A helical minibinder against a periplasmic heavy metal sensor from Azospirillum

A phenylalanine flanked by leucines and an asparagine marks the site on this target, a periplasmic heavy metal sensor from Azospirillum, of which the sequence may be a single domain. Nearby lie charged helical surfaces and a proline-rich loop. The binder is a 64-residue miniprotein with two helices. Every structure and effect on binding described here is an estimate from computation, and none has been measured.

Target sequence: MTRTVQRRWPWYLLVASLAGNMLLGGVFAARFFHHPPPPGPEHAVRRFVERASEALPPADSEILRQAFEAERGTLARMGGNMEELQRRLRTAAAAKPFDAEALNQAFETARTTDMELRRQLDAKVIEVLGRMSEEGRRRLVELGPGRPGPRRQP

Starting binder: SEEARRLRENILWFLESKRDMLKLYIALYRIGGPPEDAEYIEAAEEELKITEDLIKFVKKFMPP

Co-folded model of the target and the binder:
């Protein structure tokens, strides 16, 4: 066994940086005087649906709105799952002694839930695209960032 | 150790998921958000940079 105490200090730095990353989100909000952090995926998707509905044919707009309403709960759960994980990470960063198993369990629970929710959303997206007219799909592409990118991220 | 490898993989999953979600947020707000939502984009872009730096740190200093 040639490992030293030095292999453990990168883990402490990583945990501190992770906690700092979460705290910096709050500091950035305070820097802008009452600038709140984004409320989560439901709010961002709602803004997109509102804009897209103005640009789409009426039948396609209705398909998109109905899909959003059907998946609001799923989107809210995605945000809540990640917020809960972040809270558990902050608690673990402050804990004595450091408990790597508790962290691993927190990550793995969050990952399992996230995978399930993403599967539900992916299925809905595929359904929506399949029901939309060719013109509606074309208009959605024109609204996007204008270059290929991740369509759905695991 | 196995515990350390497992933690590295979980941390990378979290950071990469956060990176991807932040990119999605930025894209959705740029398409759909009114001008006052620009502050959400700015906050997300700042957090994205930090998240990407942490991913680089893990990959460079935390061997598989």
């Amino acid at each position: 066994m040639t490992r030293t105490v030095q292999r453990r200090w990168p883990w402490y730095l990583l945990v501190a940086s992770l906690a700092g990353n979460m705290l910096l989100g709050g500091v950035f909000a305070a820097r802008f005087f009452h600038h709140p952090p984004p409320p989560g995926p439901e709010h961002a998707v709602r803004r997109f649906v509102e804009r897209a509905s103005e640009a789409l044919p009426p039948a396609d707009s209705e398909i998109l709105r109905q899909a959003f309403e059907a998946e609001r709960g799923t989107l809210a759960r995605m945000g809540g799952n990640m917020e809960e994980l972040q809270r558990r990470l902050r608690t673990a960063a402050a804990a004595k002694p450091f408990d790597a198993e508790a962290l691993n369990q927190a990550f793995e629970t969050a990952r399992t839930t996230d995978m399930e929710l993403r599967r539900q959303l992916d299925a809905k997206v595929i359904e929506v695209l399949g029901r939309m007219s060719e013109e509606g799909r074309r208009r959605l592409v024109e609204l996007g960032p204008g270059r290929p990118g991740p369509r759905r991220q695991p | 150790s196995e515990e350390a490898r497992r933690l590295r993989e979980n941390i990378l999953w979290f950071l990469e998921s956060k990176r991807d979600m932040l990119k999605l947020y930025i894209a959705l707000y740029r398409i759909g958000g009114p001008p006052e939502d620009a502050e959400y984009i700015e906050a997300a872009e700042e957090e994205l940079k930090i998240t990407e730096d942490l991913i680089k740190f893990v990959k460079k200093f935390m061997p598989p």

At the outset, the binder's first helix lays L7, I11 and F14 against target F107, and L28 and I31 against target F48. Its R6 pairs with target E101 and E108, and D37, on its second helix, with target R47. Mutations are always in the binder, and each variant is compared with its parent, the best design so far.

The G32->A mutation is predicted to leave affinity unchanged. The glycine, at the end of the first helix, only grazes target R47, F48 and R51. The added methyl rests against R47, but binder P34 loses its contact with that arginine, so the gain may be offset. The parent stays.

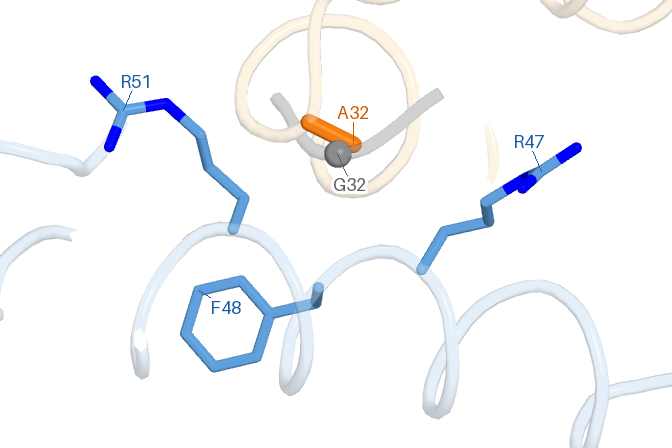
G32->A beside target R47, F48 and R51, with the old side chain in gray, the new one in orange and target residues in blue. Each close-up shows one of several predicted models, with close polar atoms joined by dashes; the text counts only contacts that most of the models share.

With L7->V, predicted binding falls. The leucine reaches target W11, L103, N104 and F107, and its backbone hydrogen bonds to N104. Valine holds no steady contact, and binder N10 also loses its hydrogen bond to target E108. The shorter, beta-branched side chain probably cannot reach into this largely hydrophobic patch, and leucine is kept.

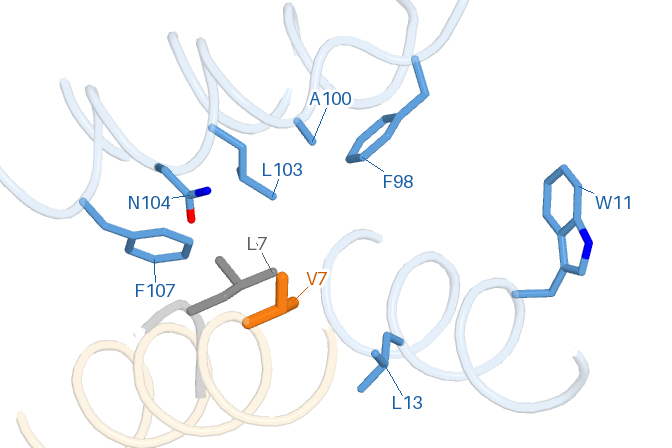
L7->V with target W11, L103, N104 and F107.

Once E3->L/Y29->S/E46->G/V58->E is introduced, the binder is expected to bind more loosely. Serine gives up the tyrosine's hydrogen bond to target H43 and its contact with target R47, while glycine removes a salt bridge to target R31. L3 lies against target A100, E101 and N104, and E58 trades target L14 for a hydrogen bond to target S17. The pose shifts, no one mutation can be blamed, and the set is discarded.

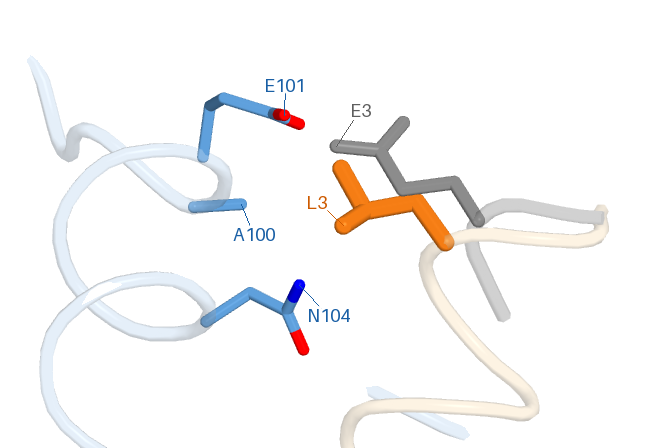
E3->L with target A100, E101 and N104.

Consider E39->L, which neither raises nor lowers computed affinity. This second-helix position moves from target H35 to its neighbor P36 as the pose shifts. Exchanging an acid for a hydrocarbon seems to matter little beside this loop, and the parent is retained.

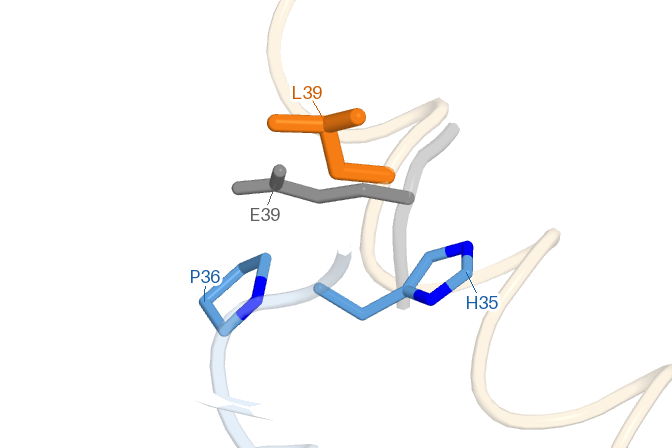
E39->L with target H35 and P36.

Variant I11->A is modelled as equivalent to the parent, which stays. Isoleucine touches target L14 and F107, whereas alanine only brushes F107. Unlike position 7, a helical turn away, this position appears not to need its bulk.

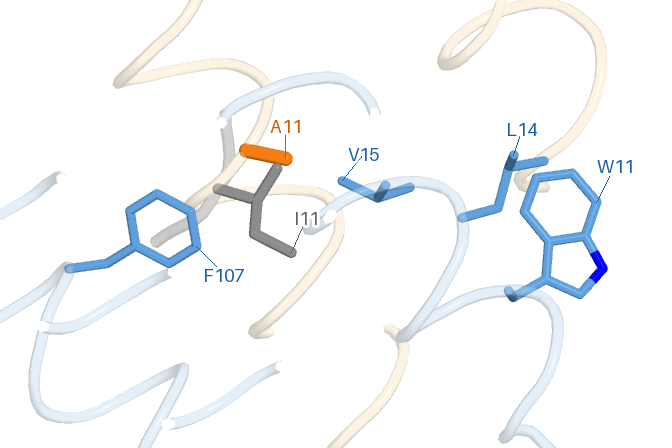
I11->A with target L14 and F107.

The S17->R mutation increases predicted affinity. Serine, midway along the first helix, hardly reaches target R118. Arginine extends along target M82, D114 and R118 and forms a salt bridge with D114, while the pose shifts and binder M21 meets M82. Length and charge pairing together apparently outweigh the nearby positive charge of R118. This variant becomes the parent.

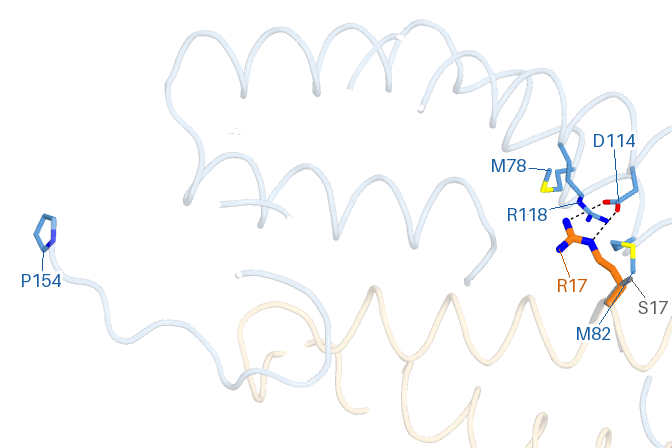
S17->R with target M82, D114 and R118.

For E3->P/I11->L/K18->Y/I31->K, predicted binding drops sharply. Lysine hydrogen bonds to the backbone of target G144 but forfeits the isoleucine's nonpolar contacts with target F48 and L143. Proline loses target A100 and E101, L11 keeps target F107, and Y18 finds target M22. In the shifted pose, binder R17 also leaves target M82. A charge at the hydrophobic position 31 is a plausible cause, though not an isolated one. None of these mutations is kept.

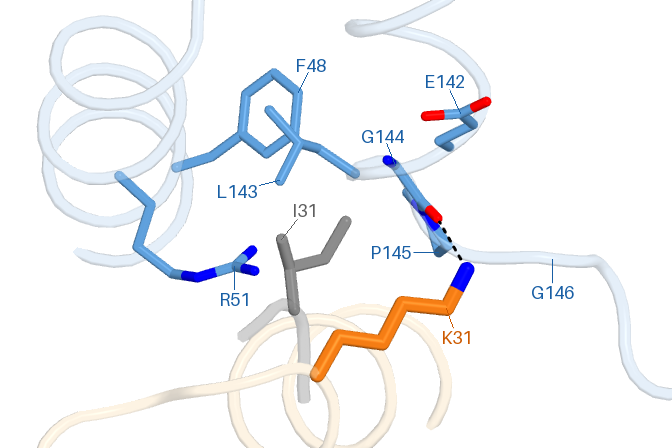
I31->K with target F48, R51, L143 and G144.

With P35->Q in place, the binder is expected to bind as before. Neither residue, at the start of the second helix, makes steady contact with the target, and the parent stays.

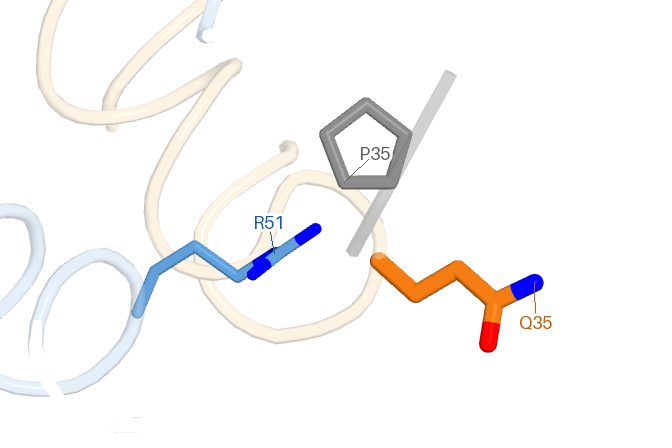
P35->Q near target R51.

Consider P34->Y, which raises computed affinity. In the parent, this proline in the loop between the helices has no steady partner. Tyrosine lies against target R47 and hydrogen bonds to target E50, and in the adjusted pose binder D37 also rests against R47. A ring that offers a flat face to arginine and a hydroxyl to glutamate seems well suited to this charged surface. The mutation is carried forward.

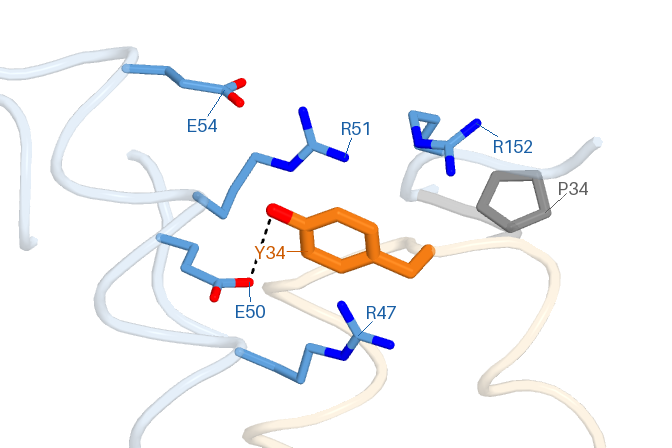
P34->Y with target R47 and E50, the old binder laid onto the new pose.

Variant E3->V is predicted to match the parent and is not kept. Valine preserves the contact with target A100, removes a like charge from beside target E101, and adds a backbone hydrogen bond to target N104. These look favorable, so the contacts do not explain the flat result.

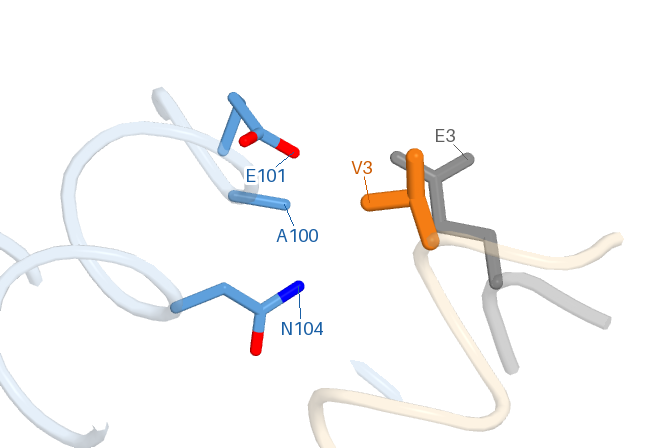
E3->V with target A100, E101 and N104.

The combination R6->I/G33->P/Y34->N/D37->M decreases predicted affinity. Isoleucine cannot replace the arginine's salt bridges to target E101 and E108. Asparagine loses the tyrosine's hold on target R47 and E50, methionine touches R47 without pairing with its charge, and P33 merely skims target R51. Polar anchors disappear at both ends of the interface, so the cost cannot be apportioned. The parent stands.

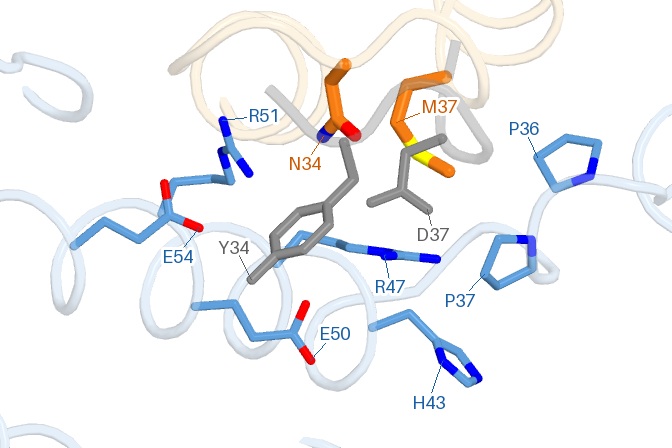
Y34->N/D37->M with target R47, E50 and R51.

With L15->M, computed binding is level. The leucine's contact with target L18 disappears without replacement, which suggests it contributes little. The parent stays.

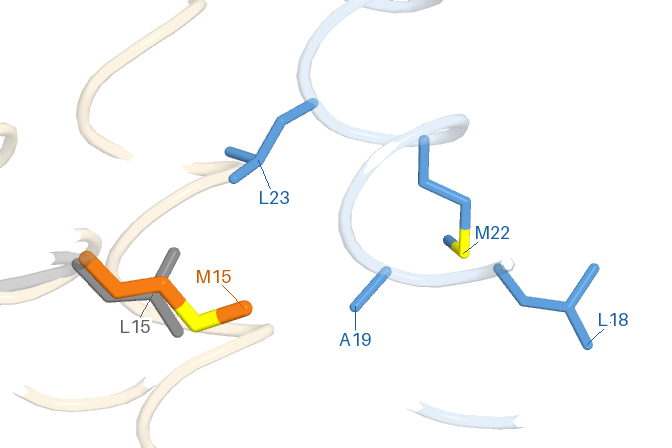
L15->M with target L18 and M22.

Once R6->Y/K18->Q/Y29->F/Y40->L is introduced, the binder is expected to hold the target more loosely. Y6 exchanges the arginine's salt bridges for a hydrogen bond to target E108, and Q18 leaves target M22. F29 keeps its ring against target H43, A44 and R47 but lacks the hydroxyl that bonded to H43. L40 moves from target P36, P39 and H43 to target F32 as the pose shifts. The lost polar bonds may be responsible, and the set is dropped.

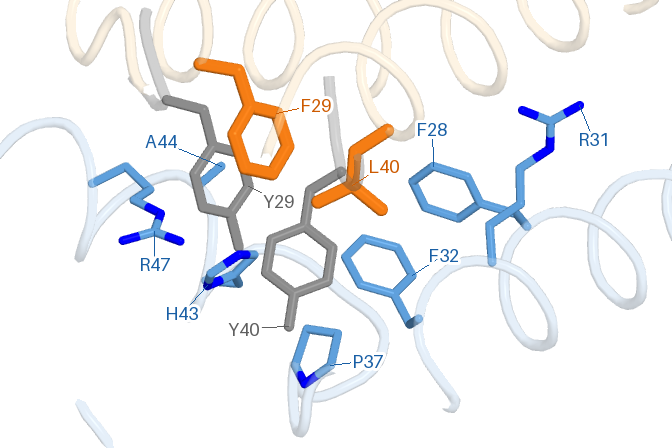
Y29->F/Y40->L with target F32, H43, A44 and R47.

Consider I11->L alone, for which predicted affinity is unchanged and the parent stays. Leucine keeps target F107 and lets go of target L14 and L18. This agrees with the tolerance of alanine here, and suggests that the earlier sharp drop owed more to the accompanying mutations.

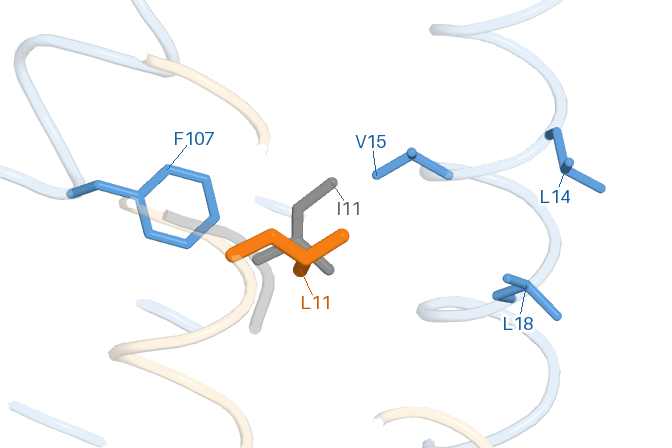
I11->L with target L14, L18 and F107.

Variant R6->Y/W13->D/Y29->Q/L54->S is modelled as a weaker binder and is discarded. The salt bridges of position 6 are again lost, and glutamine at 29 gives up target R47 and the hydrogen bond to target H43. D13 gains a salt bridge to target R111 but removes the broad ring that covered R111 and D114, while S54 draws back from target N21. Any of these losses could contribute.

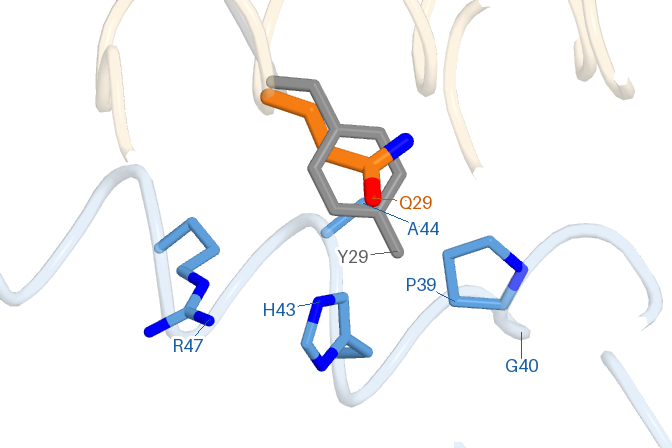
Y29->Q with target H43, A44 and R47.

The E46->T mutation does not alter predicted affinity. In this parent the glutamate touches target F33 and no longer pairs with target R31, and threonine simply touches target F28 instead. With no salt bridge at stake, little seems to change, and the parent is retained.

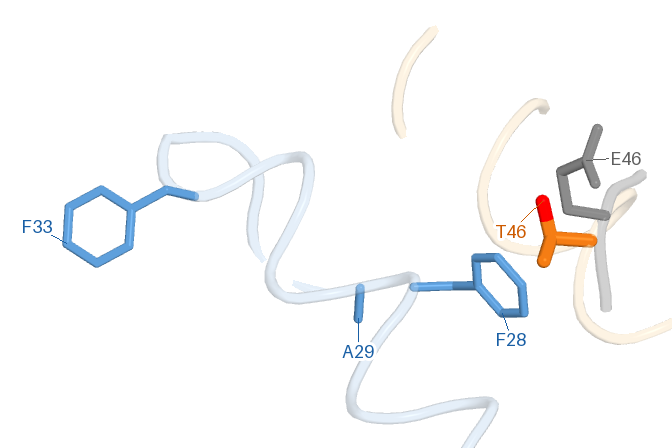
E46->T with target F28 and F33.

For E3->V/Y25->S/G32->A/A43->R, predicted binding rises. R43 reaches target P36 and P38, which alanine only approached. Serine relinquishes the tyrosine's contacts with target G40 and P41, and in the shifted pose binder M21 meets P41 and binder K18 hydrogen bonds to target Q86. V3 and A32 make backbone hydrogen bonds to target N104 and R51, respectively. Since each of those two was neutral alone in an earlier parent, the gain may come from positions 25 and 43 or from the combination. All four are carried forward.

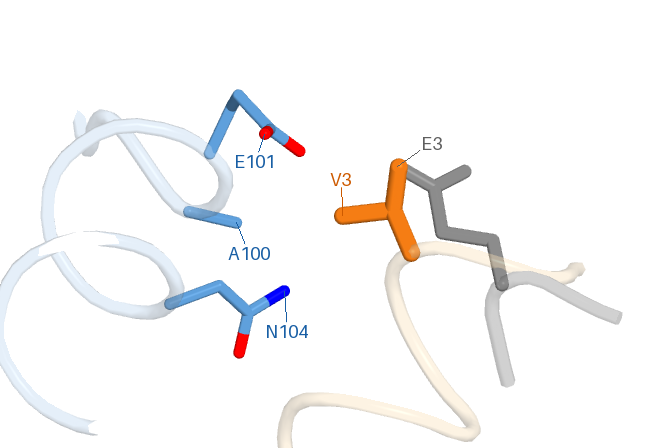
E3->V with target A100, E101 and N104.

With L54->Q in place, the binder is expected to bind as before. The leucine has no steady contact in this parent, and glutamine finds target L18 to no evident benefit. It is not kept.

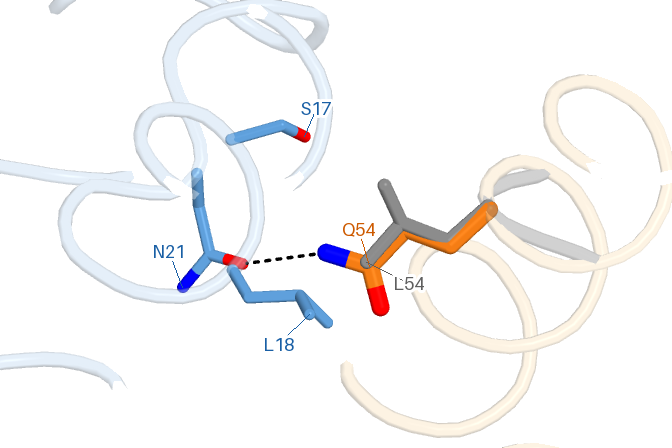
L54->Q with target S17, L18 and N21, the old binder laid onto the new pose.

Consider Y40->N, which leaves computed affinity where it was. Asparagine keeps target P39 and loses target H43, while binder E46 gains a hydrogen bond to target H35. The ring appears dispensable, and the parent stays.

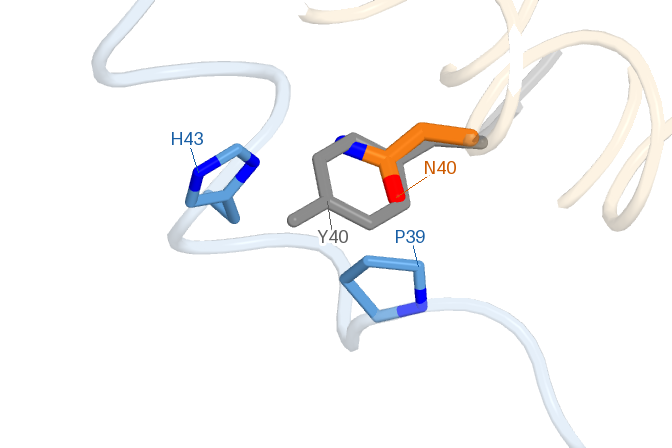
Y40->N with target P39 and H43.

The best design therefore carries E3->V/S17->R/Y25->S/G32->A/P34->Y/A43->R. It is predicted to bind far better than the starting binder, with a confidently modelled interface.

Final binder: SEVARRLRENILWFLERKRDMLKLSIALYRIAGYPEDAEYIERAEEELKITEDLIKFVKKFMPP

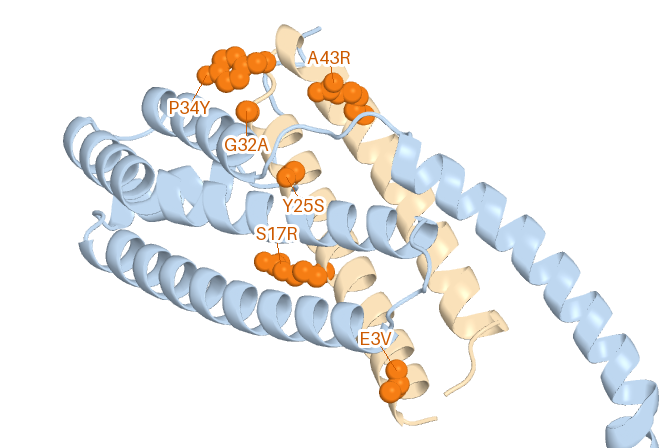
The final complex, with the target in pale blue, the binder in pale orange and side chains that differ from the start as orange spheres.

The predictions favor a binder that joins hydrophobic anchors to long side chains reaching the target's charges. Single mutations give the clearest evidence: position 7 needs the reach of leucine toward target L103 and F107, position 17 favors arginine paired with target D114, and position 34 favors tyrosine against target R47 and E50. In the final model, that tyrosine hydrogen bonds to target E54 and the backbone of target R51. Binder F14 and L28, never varied, supply further nonpolar contact around target F107 and F48.

Evidence from combined mutations is less certain. It favors keeping arginine at 6 for target E101 and E108, tryptophan at 13 over target R111, tyrosine at 29 for target H43, a hydrophobic residue at 31 for target F48, and an acid at 37 for target R47. A small residue at 25 with arginine at 43 is also favored as part of a set. Binder positions 11, 15, 35, 39, 40, 46 and 54 tolerate the single substitutions tried. The predictions argue against shortening L7 and, more tentatively, against placing a charge at 31 or stripping the polar bonds from 6, 29 and 37.